# Designing a minibinder against endoribonuclease YbeY

The target was the bacterial endoribonuclease YbeY.

Target sequence: MPRVEFFSEEPVRGLNIRKLRNFTSRAAGELSLQCPVNVVLTGSQGIKKLNRRFFSKTGVTDVMAFDLGRPPLPVGGKFCEIYVCLSEARKAALRLGHGIGKELRILIVHGLLHLSGMDDLSPSAKNKMLEAGDELVNKLER

Starting binder: NKAFDNMLKRVRMAIKLVKKEIKKSKDPGALKKKLEKGQKDYEEAKKNGDKVDLFITLMALMQ

Predicted structure:
């Protein structure tokens, strides 16, 4: 299973980071991702900076994923990063009636699916990604 | 924190690569400006503990 690290620019009170790390490593393994993954929990200011600088590949403004190991950027070896807006995740968890841990797992899996090569550029591709994400989250939450 | 420290290291490596490209370049003016801005942004992000700004700095240096 690939190595996963978490870094937060926001307070993580009420989060089980160890459980999220273990979930993320298992999910990355299920998707056959071979690069190390950093998950960065950032605020709305951080995600806005990233949106202004880069085009989101997930189609979801509260999560963005980047493959840093692709040329011309192979500085320090292969590496992937997933940025999640924690404040938006907390709002969505309340709106949808589930815990923040569940919401973060959903967002992380969407980031991992993009890193594995899926896209959401058409309605059909978006539905496939959503279904794959739900299946993976449900499989690993047992 | 390992993720933050790893990015610090990656930005420092990118700075080294730009310095090497400056030495090889016949017309290094744009590379020198990129290096100056990258070093400033690196020091500010390091001081502030700002992981997002470190990542943005890395991408700008490696463009």
């Amino acid at each position: 299973m690939p190595r996963v690290e978490f870094f937060s620019e926001e307070p993580v009170r009420g989060l089980n980071i160890r459980k999220l790390r273990n979930f993320t490593s298992r999910a990355a393994g299920e998707l056959s991702l071979q690069c190390p993954v950093n998950v960065v929990l950032t605020g709305s200011q951080g995600i806005k900076k990233l949106n202004r600088r880069f085009f989101s590949k997930t189609g979801v403004t509260d999560v963005m994923a980047f493959d840093l190991g692709r040329p011309p950027l192979p500085v320090g070896g292969k590496f992937c990063e997933i940025y999640v807006c924690l404040s938006e995740a907390r709002k969505a968890a309340l709106r949808l009636g589930h815990g923040i841990g569940k919401e973060l797992r959903i967002l992380i899996v969407h980031g991992l699916l993009h890193l594995s090569g899926m896209d959401d550029l058409s309605p059909s591709a978006k539905n496939k990604m959503l279904e794959a994400g739900d299946e993976l989250v449900n499989k690993l939450e047992r | 924190n390992k993720a933050f420290d790893n990015m610090l290291k990656r930005v420092r490596m990118a700075i080294k690569l730009v310095k090497k490209e400056i030495k090889k370049s016949k017309d290094p003016g744009a590379l020198k400006k990129k290096l100056e801005k990258g070093q400033k942004d690196y020091e500010e992000a390091k001081k502030n503990g700002d992981k997002v700004d470190l990542f943005i700095t890395l991408m700008a240096l490696m463009q």

All structures and binding effects described here were computed, and none was measured in an experiment.

1. N1G with M13A was predicted to be neutral. The binder's N-terminal Asn1 had rested against target Phe7, and Met13, in its first helix, against the target loop at Val75 and Gly76. The smaller replacements only grazed the target, which suggests that those contacts were dispensable. The starting design remained the incumbent.

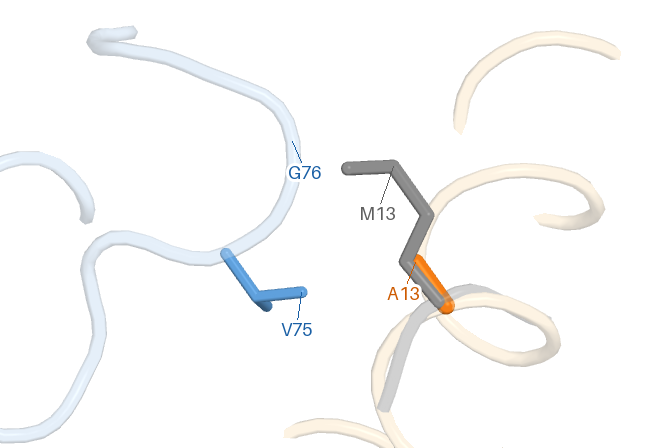
M13A near target Val75 and Gly76, with the old side chain in gray, the new one in orange and target residues in blue. Dashes in these pictures mark polar contacts in a single prediction; the discussion ignores those that don't recur across predictions.

2. K51R, in the third helix, came out ahead in the prediction and became the incumbent. Like lysine, arginine lay against target Phe7 and Val40, formed a salt bridge with Glu81 and hydrogen-bonded to Tyr83. Binder Phe55 also gained contact with target Glu81. With so little else changed, arginine's broad, flat guanidinium group may simply have fitted these strands better.

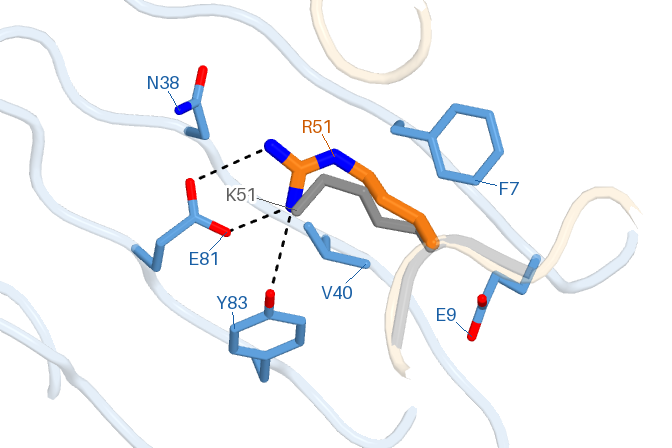
K51R among target Phe7, Glu9, Val40, Glu81 and Tyr83.

3. N1Y with R10M weakened predicted binding. Arg10, in the first helix, had hydrogen-bonded to the backbone of target Val75, Gly76 and Gly77. Methionine cannot donate such bonds and kept only the contact with target Phe79. Tyr1 also lost Asn1's hold on target Phe6 and Phe7, so either substitution could have been responsible.

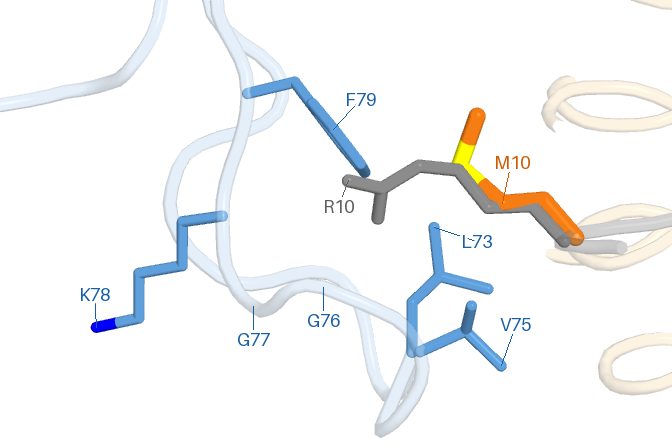
R10M beside the target loop from Val75 to Phe79.

4. The calculation disfavored D50N with R51K. Neutralizing Asp50, in the loop before the third helix, removed a potential repulsion from target Glu9 but also a salt bridge with target Lys49. Lys51 kept arginine's main contacts. Returning to lysine undid the gain of design 2, so the loss cannot be pinned on D50N.

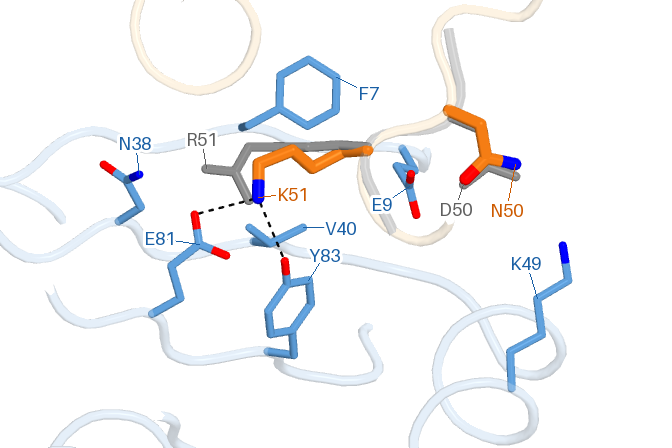
R51K and D50N with target Phe7, Glu9, Lys49, Glu81 and Tyr83.

5. R51Q alone was predicted to be deleterious. Glutamine still touched target Phe7 and Val40 and kept the backbone hydrogen bond to Glu9, but lost both the salt bridge to Glu81 and the hydrogen bond to Tyr83. Filling the space was apparently not enough without a long, positive side chain.

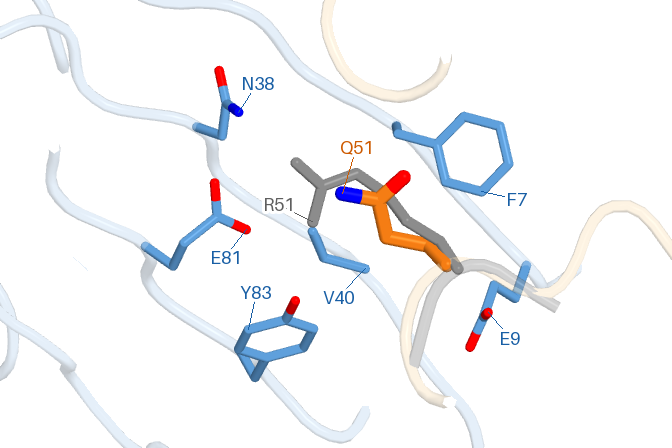
R51Q near target Phe7, Val40, Glu81 and Tyr83.

6. N6R with Q63E gave stronger predicted binding, and both joined Arg51 in the incumbent. In the first helix, Asn6 had made no lasting contact, whereas Arg6 formed a salt bridge with target Glu5 despite lying near target Arg3. At the binder's C-terminus, Glu63 turned a glancing contact with target Arg53 into a salt bridge. Either charge pairing, or both, could explain the gain.

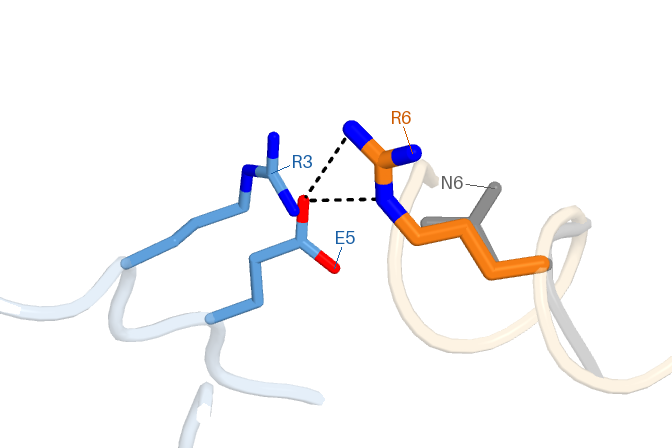
N6R beside target Arg3 and Glu5.

7. E36A, in the second helix, made no appreciable difference to the prediction. Neither side chain made a lasting contact with the target, consistent with a position outside the interface. The incumbent kept Glu36.

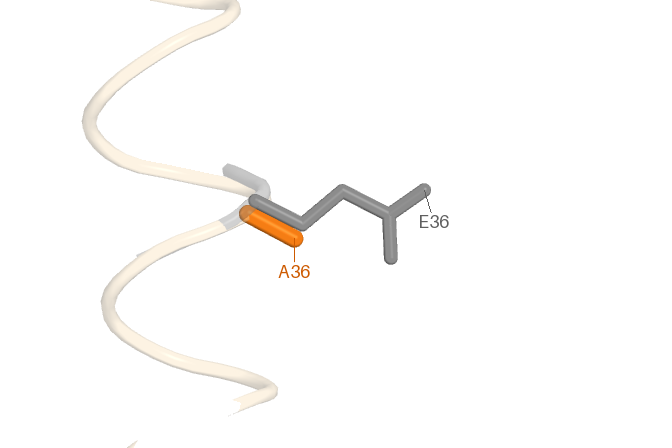
E36A, with no target residue close enough to be drawn.

8. R51E came out behind in the calculation. Glutamate still hydrogen-bonded to target Tyr83, but it replaced the salt bridge with a negative charge close to target Glu9 and Glu81, and it lost contact with Phe7 and Val40. Binder Arg6 picked up a salt bridge to target Glu81, evidently without making up the difference.

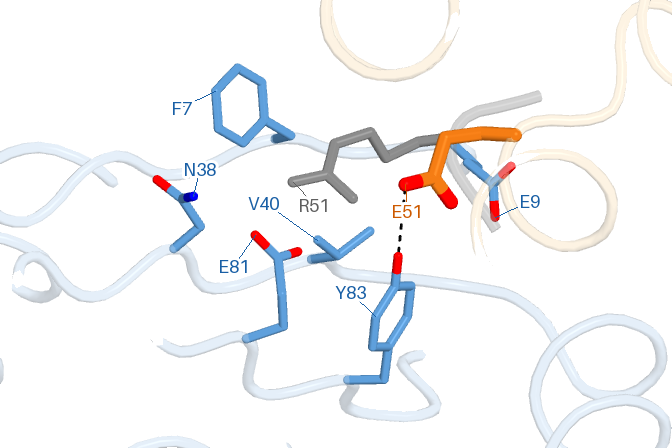
R51E near target Glu9, Glu81 and Tyr83.

9. Predicted binding was far weaker with N1E and M13E. Glu1 lost Asn1's contacts with target Phe6 and Phe7, while Glu13 touched target Val75 but no longer Gly76. Since design 1 had tolerated small residues at both positions, the added negative charge was a likelier cause than the lost contacts, though it is unclear which position mattered more.

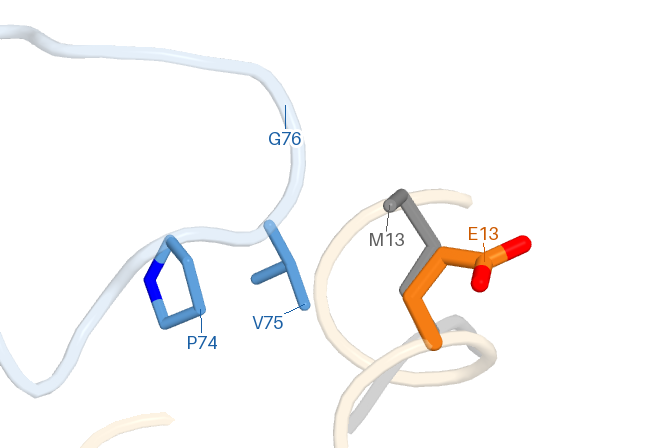
M13E beside target Pro74, Val75 and Gly76.

10. R6K was disfavored by the calculation. Lysine preserved the salt bridge with target Glu5 but lost arginine's close packing against Glu5 and Arg3. As at position 51, the shape of the side chain seemed to matter as well as its charge.

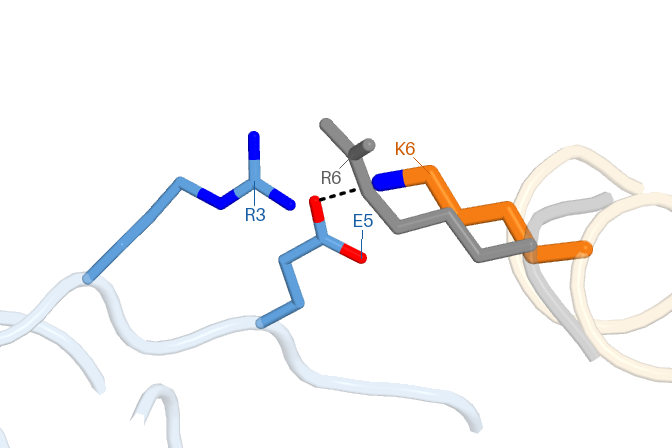
R6K next to target Arg3 and Glu5.

11. D53N, in the third helix, was predicted to be beneficial and was carried into the incumbent. A salt bridge with target Lys49 became a hydrogen bond, a change that does not by itself explain the gain. Binder Asp50 already paired with that lysine, so a neutral partner may have served better than another acid.

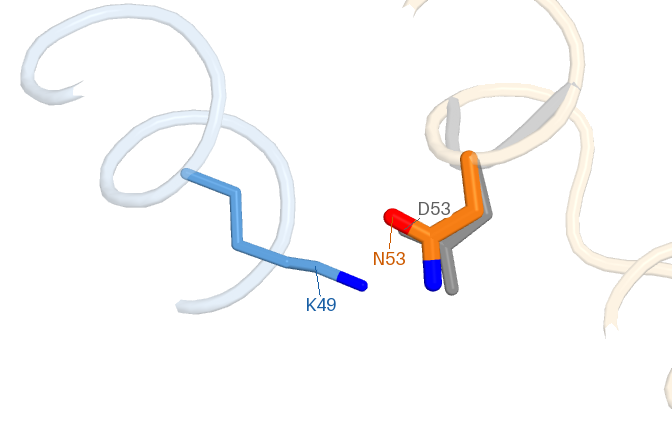
D53N beside target Lys49.

12. F4V with R6I fell far behind in the prediction. In the first helix, Phe4 had leaned on target Phe7 and Arg6 had paired with target Glu5. Neither replacement held a steady contact, and binder Asn1 and Ala3 lost their hydrogen bonds to the target. Both new side chains branch close to the backbone, which may also have suited the helix poorly.

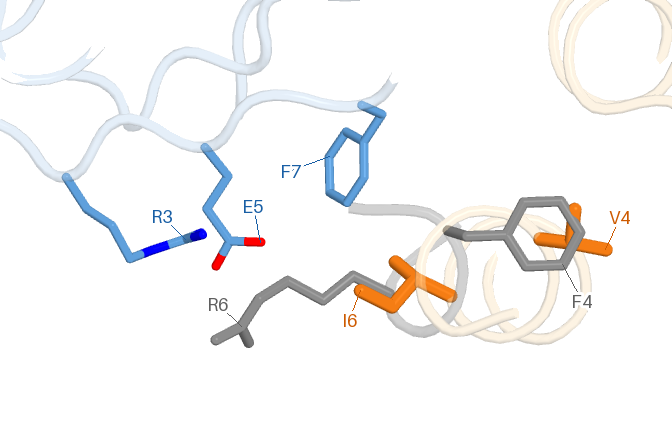
R6I and F4V near target Arg3, Glu5 and Phe7.

13. L17F with F55D was predicted to be strongly deleterious. Leu17, in the first helix, had touched target Pro74. Phe55, in the third, had sat in a largely hydrophobic pocket lined by target Leu50, Phe54, Phe66, Leu68, Phe79 and Tyr83, with Glu81 alongside. The variant could not be placed reliably on the target, so its contacts are unknown. Putting a charge in that pocket was the likelier cause, although L17F may have contributed.

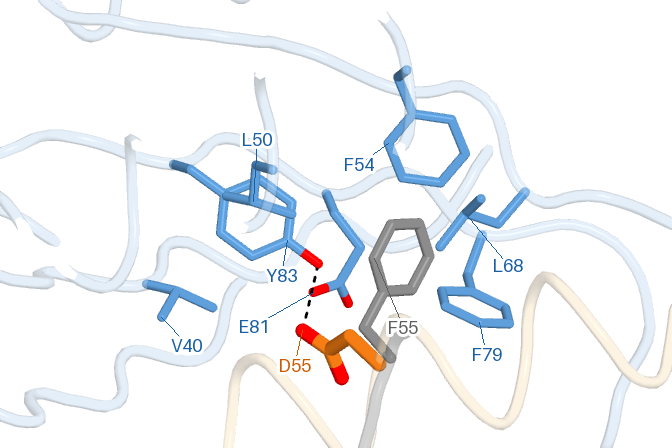
F55D with target Leu50, Phe54, Leu68, Phe79, Glu81 and Tyr83.

14. V52E made predicted binding much weaker. Val52, early in the third helix, had nestled among target Glu9, Thr42, Gly46, Leu50 and Tyr83. Glutamate gained a hydrogen bond to Thr42 but lost the Tyr83 contact and the backbone hydrogen bond to Glu9, whose negative charge it now faced. This site appeared to suit a compact, nonpolar side chain.

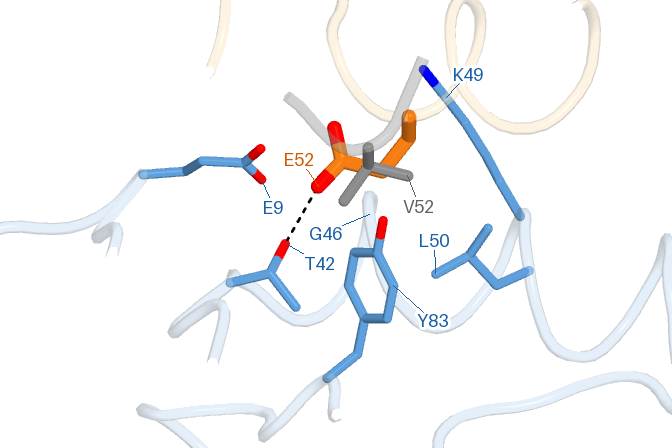
V52E among target Glu9, Thr42, Gly46, Leu50 and Tyr83.

15. The calculation strongly disfavored K2F, at the start of the first helix. Lys2 had lain against target Glu5, which phenylalanine only brushed. Losing a positive charge near an acidic residue may have hurt, but this small change in contacts does not account for so large an effect.

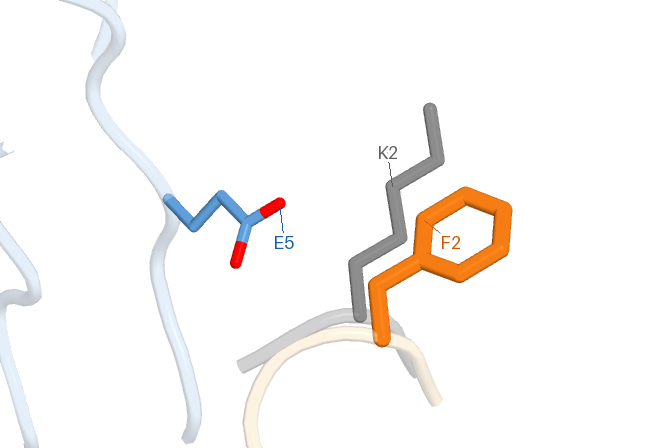
K2F beside target Glu5.

16. F4M with R6L also came out far behind in the prediction. Methionine maintained contact with target Phe7, but leucine gave up the salt bridge to target Glu5 and only skimmed Gly76. As in design 12, losing Arg6 was a plausible cause, though both designs changed Phe4 too.

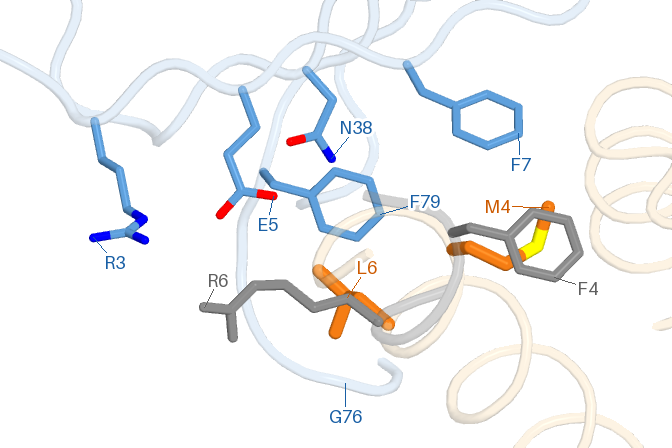
R6L and F4M with target Arg3, Glu5, Phe7 and Gly76.

17. With R10W and R51N, predicted binding was much weaker. Tryptophan lay against target Leu73, Val75 and Phe79 but lost Arg10's hydrogen bonds to the loop backbone. The shorter Asn51 engaged only target Glu9, giving up Glu81 and Tyr83. The binder shifted on the target, perhaps because both anchors had been weakened at once.

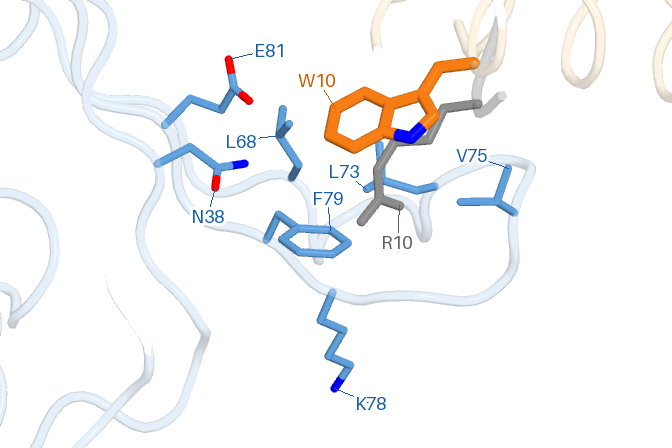
R10W near target Leu73, Val75 and Phe79.

18. R6Y with F55E was heavily disfavored by the calculation. It removed the arginine that had paired with target Glu5 and again put an acid in place of the pocket-filling Phe55. No reliable binding arrangement emerged, so new contacts could not be read. The result echoed design 13, but neither design isolated position 55.

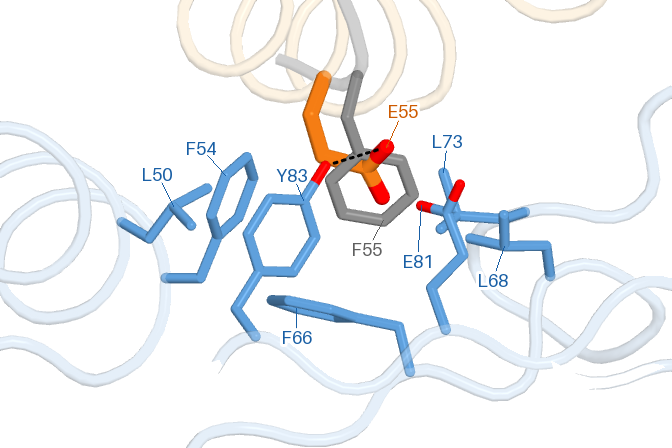
F55E with target Leu50, Phe54, Phe66, Leu68, Glu81 and Tyr83.

The best binder overall was design 11, carrying N6R, K51R, D53N and Q63E. It came out far ahead of the start in the prediction, with a confidently modelled interface.

Final binder: NKAFDRMLKRVRMAIKLVKKEIKKSKDPGALKKKLEKGQKDYEEAKKNGDRVNLFITLMALME

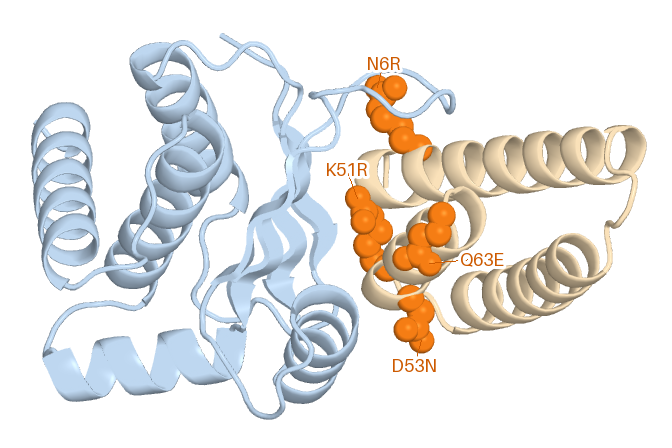
The final complex, with the target in pale blue, the binder in pale orange and side chains that differ from the start as orange spheres.

Against YbeY, the predictions favored a nonpolar center on the binder's third helix: aromatic Phe55 in the pocket around target Leu50, Phe54 and Tyr83, with compact Val52 nearby. Around it they favored positive side chains facing the acidic residues on the target's strands. Binder Arg51 paired with target Glu81 and binder Arg6 with target Glu5, with arginine preferred to lysine at both, and Lys2 was worth keeping. Facing the basic target helix, they favored neutral Asn53 beside target Lys49.

Other preferences rested only on paired substitutions. These were Arg10 as a hydrogen-bond donor to the target loop from Val75 to Gly77, Phe4 against target Phe7, and Glu63 opposite target Arg53. The importance of Phe55 was inferred in the same way.

The predictions argued against acids at binder positions 51 and 52 and, less certainly, at 55 and at 1 and 13 together. Designs that replaced Lys2, Arg6 or Arg10 with hydrophobic or aromatic residues also came out behind. Small residues at positions 1 and 13, and alanine at 36, were tolerated without predicted gain.